# Nanobody swaps against a cell division protein from Bacilli

The nanobody covers a mixed surface on its target, a cell division protein from Bacilli. The site runs from a patch of helices across a loop to the neighbouring strands, with charged side chains scattered among nonpolar ones.

Target sequence: MMPVIIHITYIKAPIEVCFNLARSVEAHMKTTSQTNERAVDGVITGLFEKGDCVTWEATHFGVKQRLTAKIIEMVRPNFFIDVQVKGAFQSFTHTHEFTEIHYGTMMKDTFVYHAPFGIIGRVADKLFLEKYMQGFIESRSNELKHLAELRMREMKSE

Starting nanobody: EVQLVESGGGLVQAGGSLRLSCAASGFTFSSYRMGWYRQAPGKQRVVVASINTDGEPQYPDSVKGRFTISRDNAKNTVYLQMNSLKPEDTAVYYCAKVPDYDPDDKNHWGQGTQVTVSS

The predicted pose of the binder on its target:
């Protein structure tokens, strides 16, 4: 059984702003401050497109780890999907969905994964990892929301 | 109008060096991240170096230690020093103004400069 994490974020910004922030290498690094995530190979700057690979280096539990993800599908501005190509998980799939609503954008993150080798056989380790991943997704989503809404306020102050 | 003009490409033997330059105009150069990309025949355009407004460089592991990006804001110019060149570095090299998060911003590319590395 693979854990499924779903997080919905409501953002007071146009759908294109939210979509481009979500696929921005620079925004990703700004919105993962807890893990000091950096792009070290592949697409290391700018906006992701379908077929792009990126290798992230981040600190988890005091240890630097690398993960290579690939964008396997993208329909702008509505969704994109990235999967692990190489990394600590046995597998993951992250679906990013964007829906226009009256006052902005609804962003839905769906993260499905198989736990890393070495913790599969212990229930406590699986629950800890799920809680950790849930917090990570929530934190990144909230930071992205903040960044998007801040830019909208800056544009209005012209 | 954003204009980016690359120069410095050419034919070089494996192990050799080249320095690429990119003259930029039509925007406030010092306010934007700049990058170097390359495209080999039949392949996707890929990034080989990026430099932020503070002059901090980033490189993919494939060229780390061999390529150095720099910028001169007084001359509106970005450079790529390429050392220890290999035949697989053969490509058209493009200078780019890298888009930020704004949906109205996009990559702006130069015409490219050919780099050919012979064995």
């Amino acid at each position: 059984m693979m854990p499924v994490i779903i997080h919905i974020t409501y953002i007071k910004a146009p759908i294109e702003v939210c979509f481009n922030l979500a696929r921005s290498v620079e925004a990703h690094m700004k919105t993962t401050s807890q893990t000091n995530e950096r792009a070290v190979d592949g697409v290391i700057t700018g906006l992701f497109e379908k077929g792009d690979c990126v290798t992230w280096e981040a600190t988890h539990f005091g240890v630097k780890q690398r993960l290579t993800a690939k964008i396997i599908e993208m329909v702008r501005p509505n969704f994109f999907i990235d999967v692990q190509v190489k990394g600590a998980f046995q597998s993951f799939t992250h679906t990013h969905e964007f829906t226009e609503i009256h006052y902005g954008t609804m962003m839905k993150d769906t993260f499905v994964y198989h736990a890393p080798f070495g913790i599969i056989g212990r229930v406590a380790d699986k629950l800890f990892l799920e809680k950790y991943m849930q917090g990570f997704i929530e934190s990144r989503s909230n930071e992205l929301k903040h960044l998007a809404e801040l830019r909208m306020r800056e544009m209005k102050s012209e | 109008e954003v204009q980016l003009v690359e120069s410095g490409g050419g034919l070089v033997q494996a192990g050799g060096s080249l320095r690429l330059s990119c003259a930029a105009s039509g925007f406030t150069f010092s306010s934007y991240r700049m990058g170097w990309y390359r495209q080999a025949p039949g392949k996707q355009r890929v990034v080989v170096a990026s430099i932020n407004t503070d002059g901090e460089p980033q490189y993919p592991d494939s060229v780390k230690g061999r390529f150095t990006i720099s910028r001169d804001n007084a001359k509106n110019t970005v450079y790529l020093q390429m050392n220890s060149l290999k035949p697989e570095d053969t490509a058209v090299y493009y200078c780019a103004k890298v888009p930020d998060y704004d949906p109205d911003d996009k990559n702006h590319w130069g015409q490219g400069t050919q780099v050919t590395v012979s064995s």

Residues are numbered sequentially along each chain, not by an antibody scheme. Nothing here is measured: the structures and all effects on binding are a model's predictions.

## Trial 1: positions 32, 33 and 98

Histidine in place of Tyr32, threonine in place of Arg33 and isoleucine in place of Val98 leave predicted affinity about level with the start. In CDR1, neither residue at 32 has a steady contact, and Thr33 gives up arginine's salt bridge to target Glu26. In CDR3, Ile98 rests on target Thr45 as valine does. The contacts do not explain why losing the bridge costs so little. The start remains the running best.

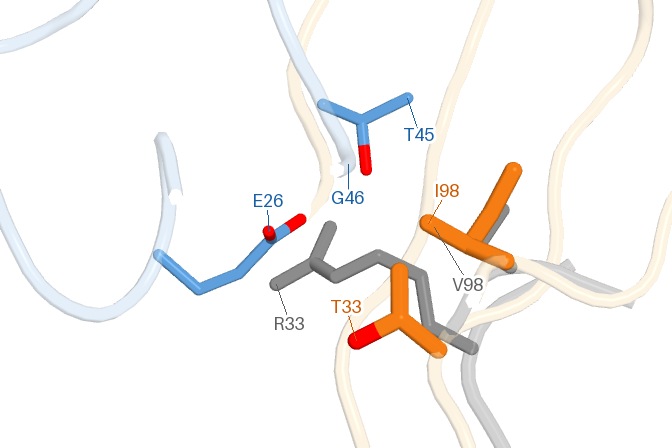
Isoleucine in place of Val98 and threonine in place of Arg33 near target Glu26, Thr45 and Gly46, with old side chains gray, new ones orange and target residues blue. Throughout, dashed lines are the polar contacts of just the one model drawn; the text counts only contacts that most of the models share.

## Trial 2: positions 54, 58 and 103

The prediction hardly moves with glycine in place of Asp54, asparagine in place of Gln58 and tyrosine in place of Pro103. Position 54 makes no steady contact either way. In CDR2, Asn58 hydrogen-bonds to the target's Ala39 backbone and leans on its Ile44, while Tyr103 loses proline's packing against target Glu16 and Val17. These effects may cancel, and no swap is kept.

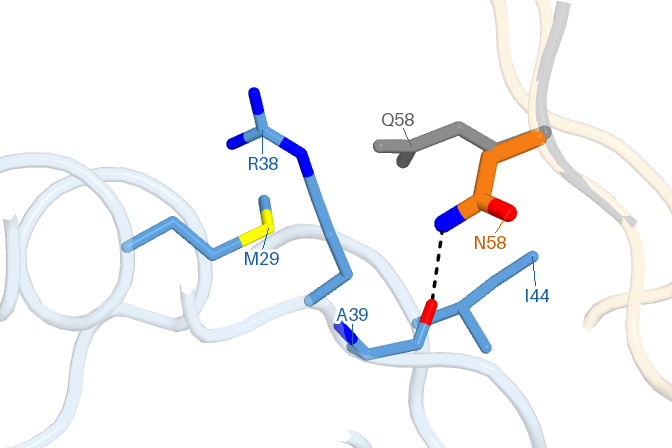
Asparagine in place of Gln58, with target Met29, Arg38, Ala39 and Ile44.

## Trial 3: position 58

Leucine in place of Gln58 is expected to reduce affinity sharply. Glutamine only brushes target Met29, Arg38 and Ile44, yet the leucine variant cannot be placed reliably. Since asparagine is tolerated in trial 2, a polar amide may matter here.

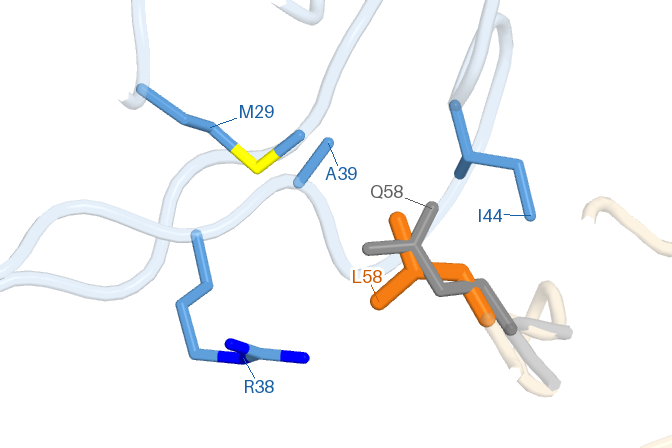
Leucine in place of Gln58, beside target Met29, Arg38, Ala39 and Ile44.

## Trial 4: position 98

Asparagine in place of Val98 brings a large predicted loss. Valine sits against target Thr45, whereas the variant has no dependable binding geometry. Burying an amide without suitable partners is a plausible cost.

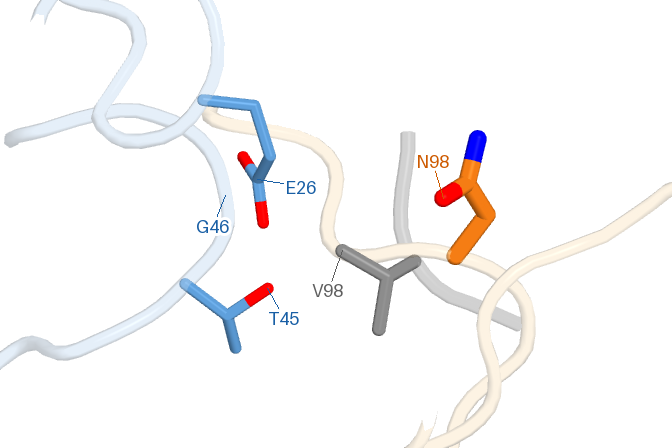
Asparagine in place of Val98, laid onto the earlier design's pose near target Glu26, Thr45 and Gly46.

## Trial 5: positions 33, 50 and 58

With leucine in place of Arg33, asparagine in place of Ser50 and valine in place of Gln58, the design comes out far behind in the prediction. No convincing complex forms. The swaps remove the charge that pairs with target Glu26, the serine that hydrogen-bonds to target Thr45 and the amide at 58, so none can be blamed alone.

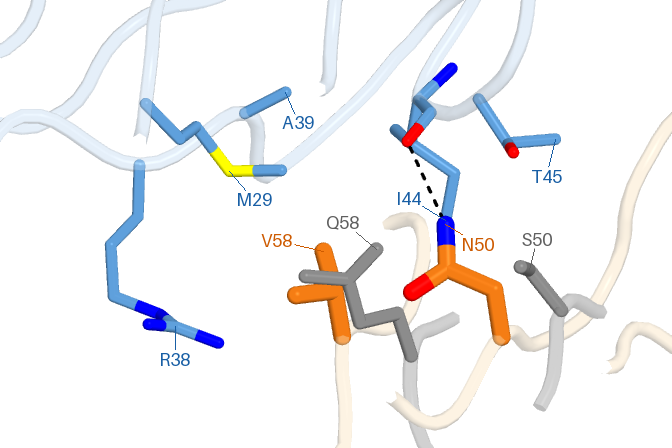
Valine in place of Gln58 and asparagine in place of Ser50, near target Met29, Ile44 and Thr45.

## Trial 6: position 102

Tryptophan in place of Asp102 is expected to enhance affinity greatly. Aspartate merely grazes target Asn20. Tryptophan lies against the target's helical residues Glu16, Val17 and Met155 and adds a backbone hydrogen bond with its Arg151. The broad ring probably buries surface that a small acid cannot. Nearby, binder Tyr101 gains contact with target Asn20 and loses target Ala27 and Lys30. This design becomes the running best.

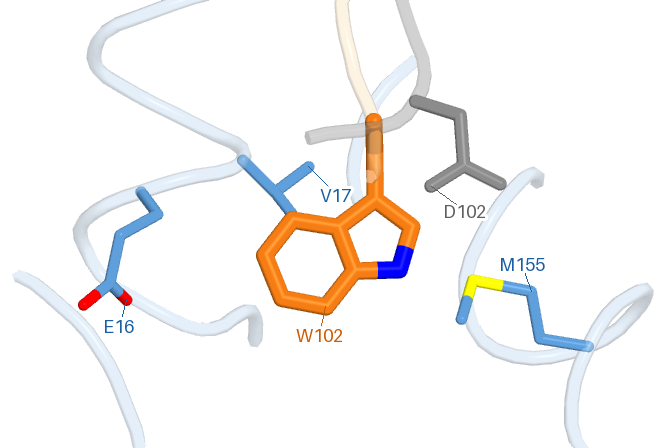
Tryptophan in place of Asp102, with target Glu16, Val17 and Met155.

## Trial 7: position 50

The modelled interface deteriorates badly with asparagine in place of Ser50. This CDR2 serine fits against target Thr45, and the variant finds no reliable placement. There may be too little room for the larger side chain.

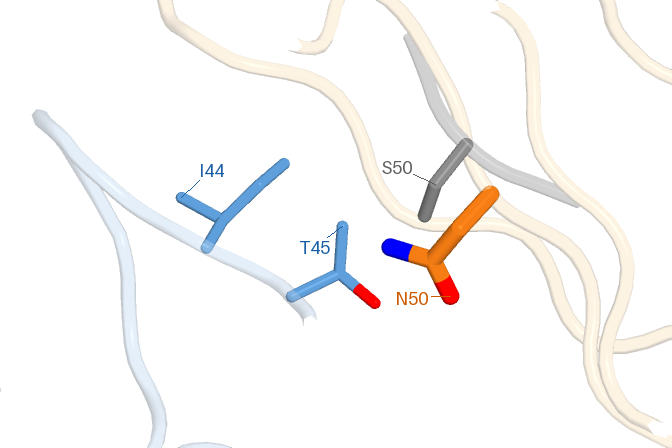
Asparagine in place of Ser50, beside target Ile44 and Thr45.

## Trial 8: positions 33, 98 and 100

Threonine in place of Arg33, isoleucine in place of Val98 and threonine in place of Asp100 give a predicted loss. Ile98 still meets target Thr45, but the salt bridges to target Glu26 and Arg151 both disappear, as does binder Trp102's backbone hydrogen bond. The first two swaps are tolerated in trial 1, which casts suspicion on Thr100 without isolating it.

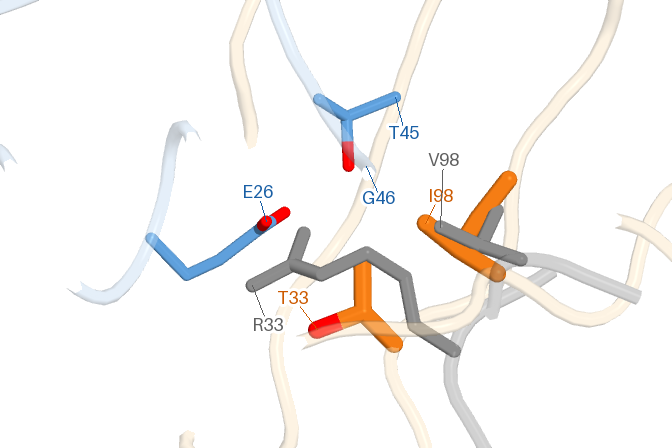
Isoleucine in place of Val98 and threonine in place of Arg33, with target Glu26, Thr45 and Gly46.

## Trial 9: position 33

Asparagine in place of Arg33 comes out far behind in the prediction. The salt bridge to target Glu26 gives way to a glancing contact, binder Pro60 leaves target Ile44, and binder Trp102 loses its backbone hydrogen bond. Threonine also lacks the bridge in trial 1, so lost charge alone seems an incomplete explanation.

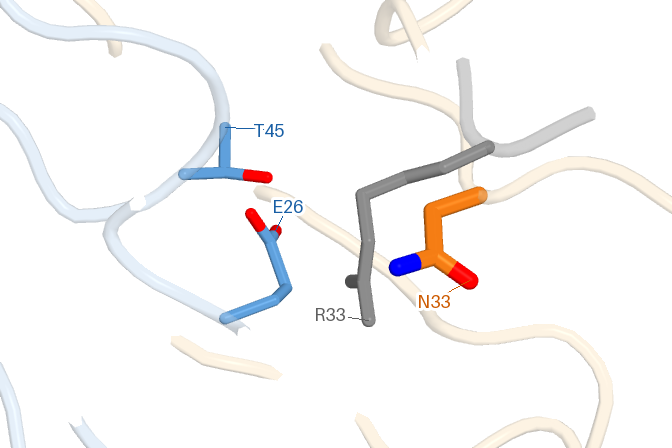
Asparagine in place of Arg33, near target Glu26 and Thr45.

## Trial 10: position 99

Alanine in place of Pro99 makes little difference to expected affinity. Both residues touch target Leu47, suggesting that a small nonpolar side chain suffices. Binder Asp61 gains contact with target Val40, while binder Asp100 loses its salt bridge. The running best keeps proline.

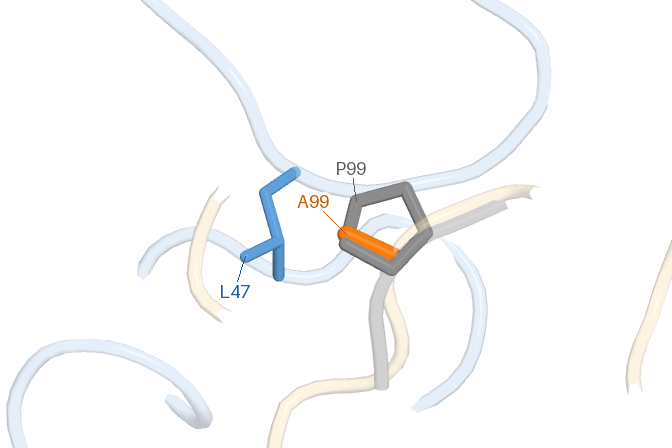
Alanine in place of Pro99, next to target Leu47.

## Trial 11: position 104

Tyrosine in place of Asp104 produces a steep predicted loss. The aspartate has no lasting target contact, yet the variant cannot be docked with confidence. The contacts offer no explanation, though an effect on CDR3 shape is possible.

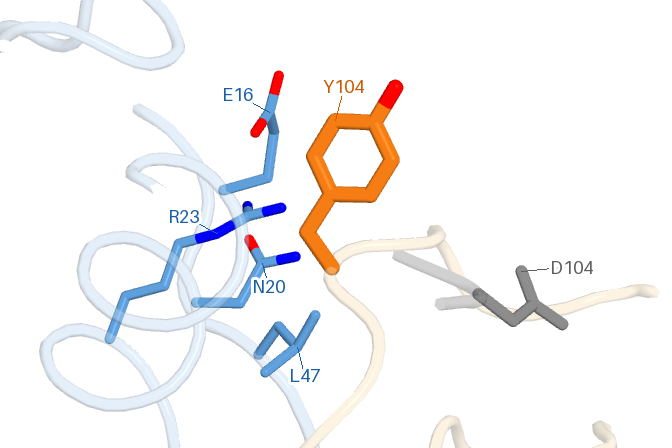
Tyrosine in place of Asp104, overlaid on the earlier design's pose near target Glu16, Asn20, Arg23 and Leu47.

## Trial 12: position 101

Isoleucine in place of Tyr101 is expected to reduce affinity. It keeps tyrosine's contacts with the target's Asn20, Leu21 and Arg151 and even adds its Val17, so no lost partner accounts for the result. A flat aromatic ring may fit these helices better than a branched chain.

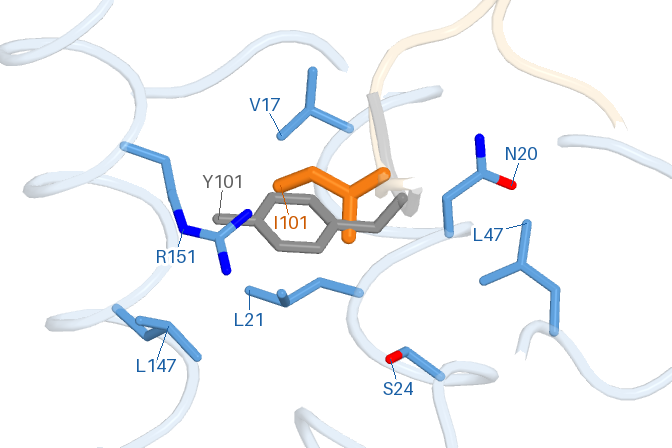
Isoleucine in place of Tyr101, among target Val17, Asn20, Leu21 and Arg151.

## Trial 13: position 58

With isoleucine in place of Gln58, the modelled interface deteriorates severely. Glutamine's light contacts with target Met29, Ala39 and Ile44 give way to an uncertain placement. This echoes leucine and supports the inference that the position needs polarity.

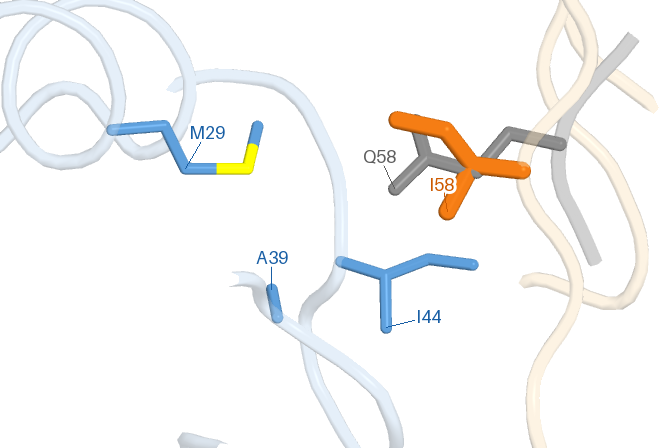
Isoleucine in place of Gln58, with target Met29, Ala39 and Ile44.

## Trial 14: position 105

Threonine in place of Asp105 yields a predicted gain. Aspartate skims the target's Asn20, Arg23, Leu47 and Arg76, while threonine settles against that same Asn20 and Leu47. Its methyl group may suit the leucine better than a charge does. Although binder Asp100 loses its salt bridge and binder Tyr101 its backbone hydrogen bond, Thr105 joins Trp102 in the running best.

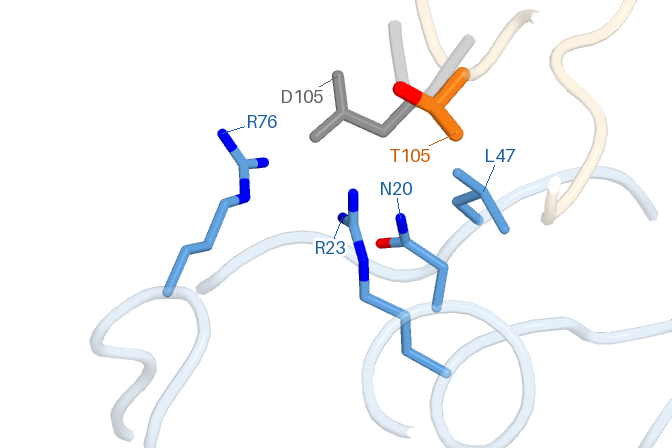
Threonine in place of Asp105, near target Asn20, Arg23, Leu47 and Arg76.

## Trial 15: position 105

Methionine in place of Thr105 puts the design far behind in the prediction. Where threonine nestles against target Asn20 and Leu47, methionine leaves no trustworthy complex. The longer chain may not fit.

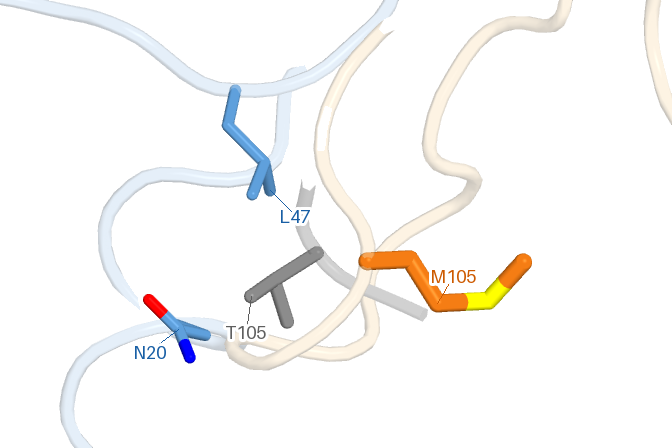
Methionine in place of Thr105, laid onto the earlier design's pose beside target Asn20 and Leu47.

## Trial 16: positions 33, 99 and 101

With threonine in place of Arg33, alanine in place of Pro99 and tryptophan in place of Tyr101, the modelled interface improves. Trp101 keeps tyrosine's packing partners and adds target Ser24, Leu147 and Ala148. Ala99 stays on target Leu47, and Thr33 forgoes the bridge to target Glu26. The larger ring is a plausible source of the gain, but no variant isolates it. All three swaps are kept.

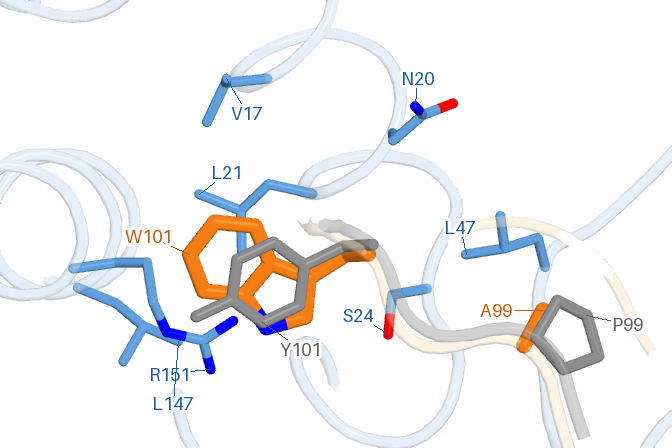
Tryptophan in place of Tyr101 and alanine in place of Pro99, with target Leu21, Ser24, Leu47, Leu147 and Arg151.

## The overall best design

The trial 16 design carries Thr33, Ala99, Trp101, Trp102 and Thr105, and comes out far ahead of the start in the prediction.

Final nanobody: EVQLVESGGGLVQAGGSLRLSCAASGFTFSSYTMGWYRQAPGKQRVVVASINTDGEPQYPDSVKGRFTISRDNAKNTVYLQMNSLKPEDTAVYYCAKVADWWPDTKNHWGQGTQVTVSS

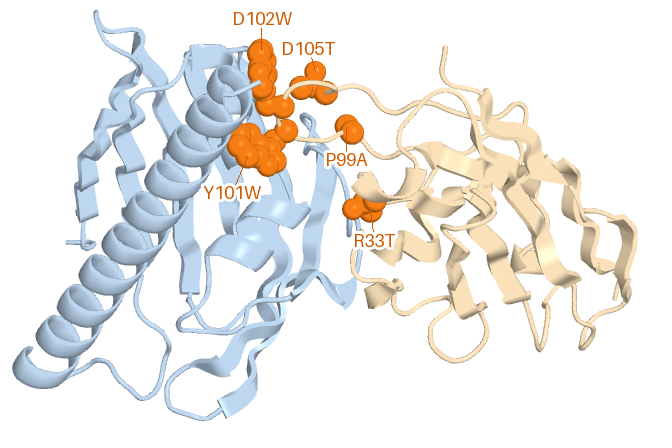
The whole final complex, with the target pale blue, the binder pale orange and side chains that differ from the start as orange spheres.

## What this target wants from a binder

The predictions favor large aromatic side chains at binder positions 101 and 102, spread over the target's helices. Tryptophan at 102 has the clearest individual support. Beside them, nonpolar Val98 and alanine or proline at 99 cover target Thr45 and Leu47, and binder Asp100 can pair with target Arg151. At 105, threonine is preferred to aspartate or methionine, although its packing is not evident in the final complex.

Along the target's loop and strands, the predictions favor a small serine at binder position 50 and an amide at 58. In the final complex, Gln58 hydrogen-bonds to the backbone of target Ile44. Framework residues Val47, Pro60 and Asp61 also make contact, but are never varied. Binder position 33 can hold arginine or, in some combinations, threonine.

The swaps that the predictions disfavor are asparagine at 33, 50 or 98, leucine or isoleucine at 58, isoleucine at 101, tyrosine at 104 and methionine at 105. As binder positions 58 and 104 show, a residue with little target contact is not necessarily free to change.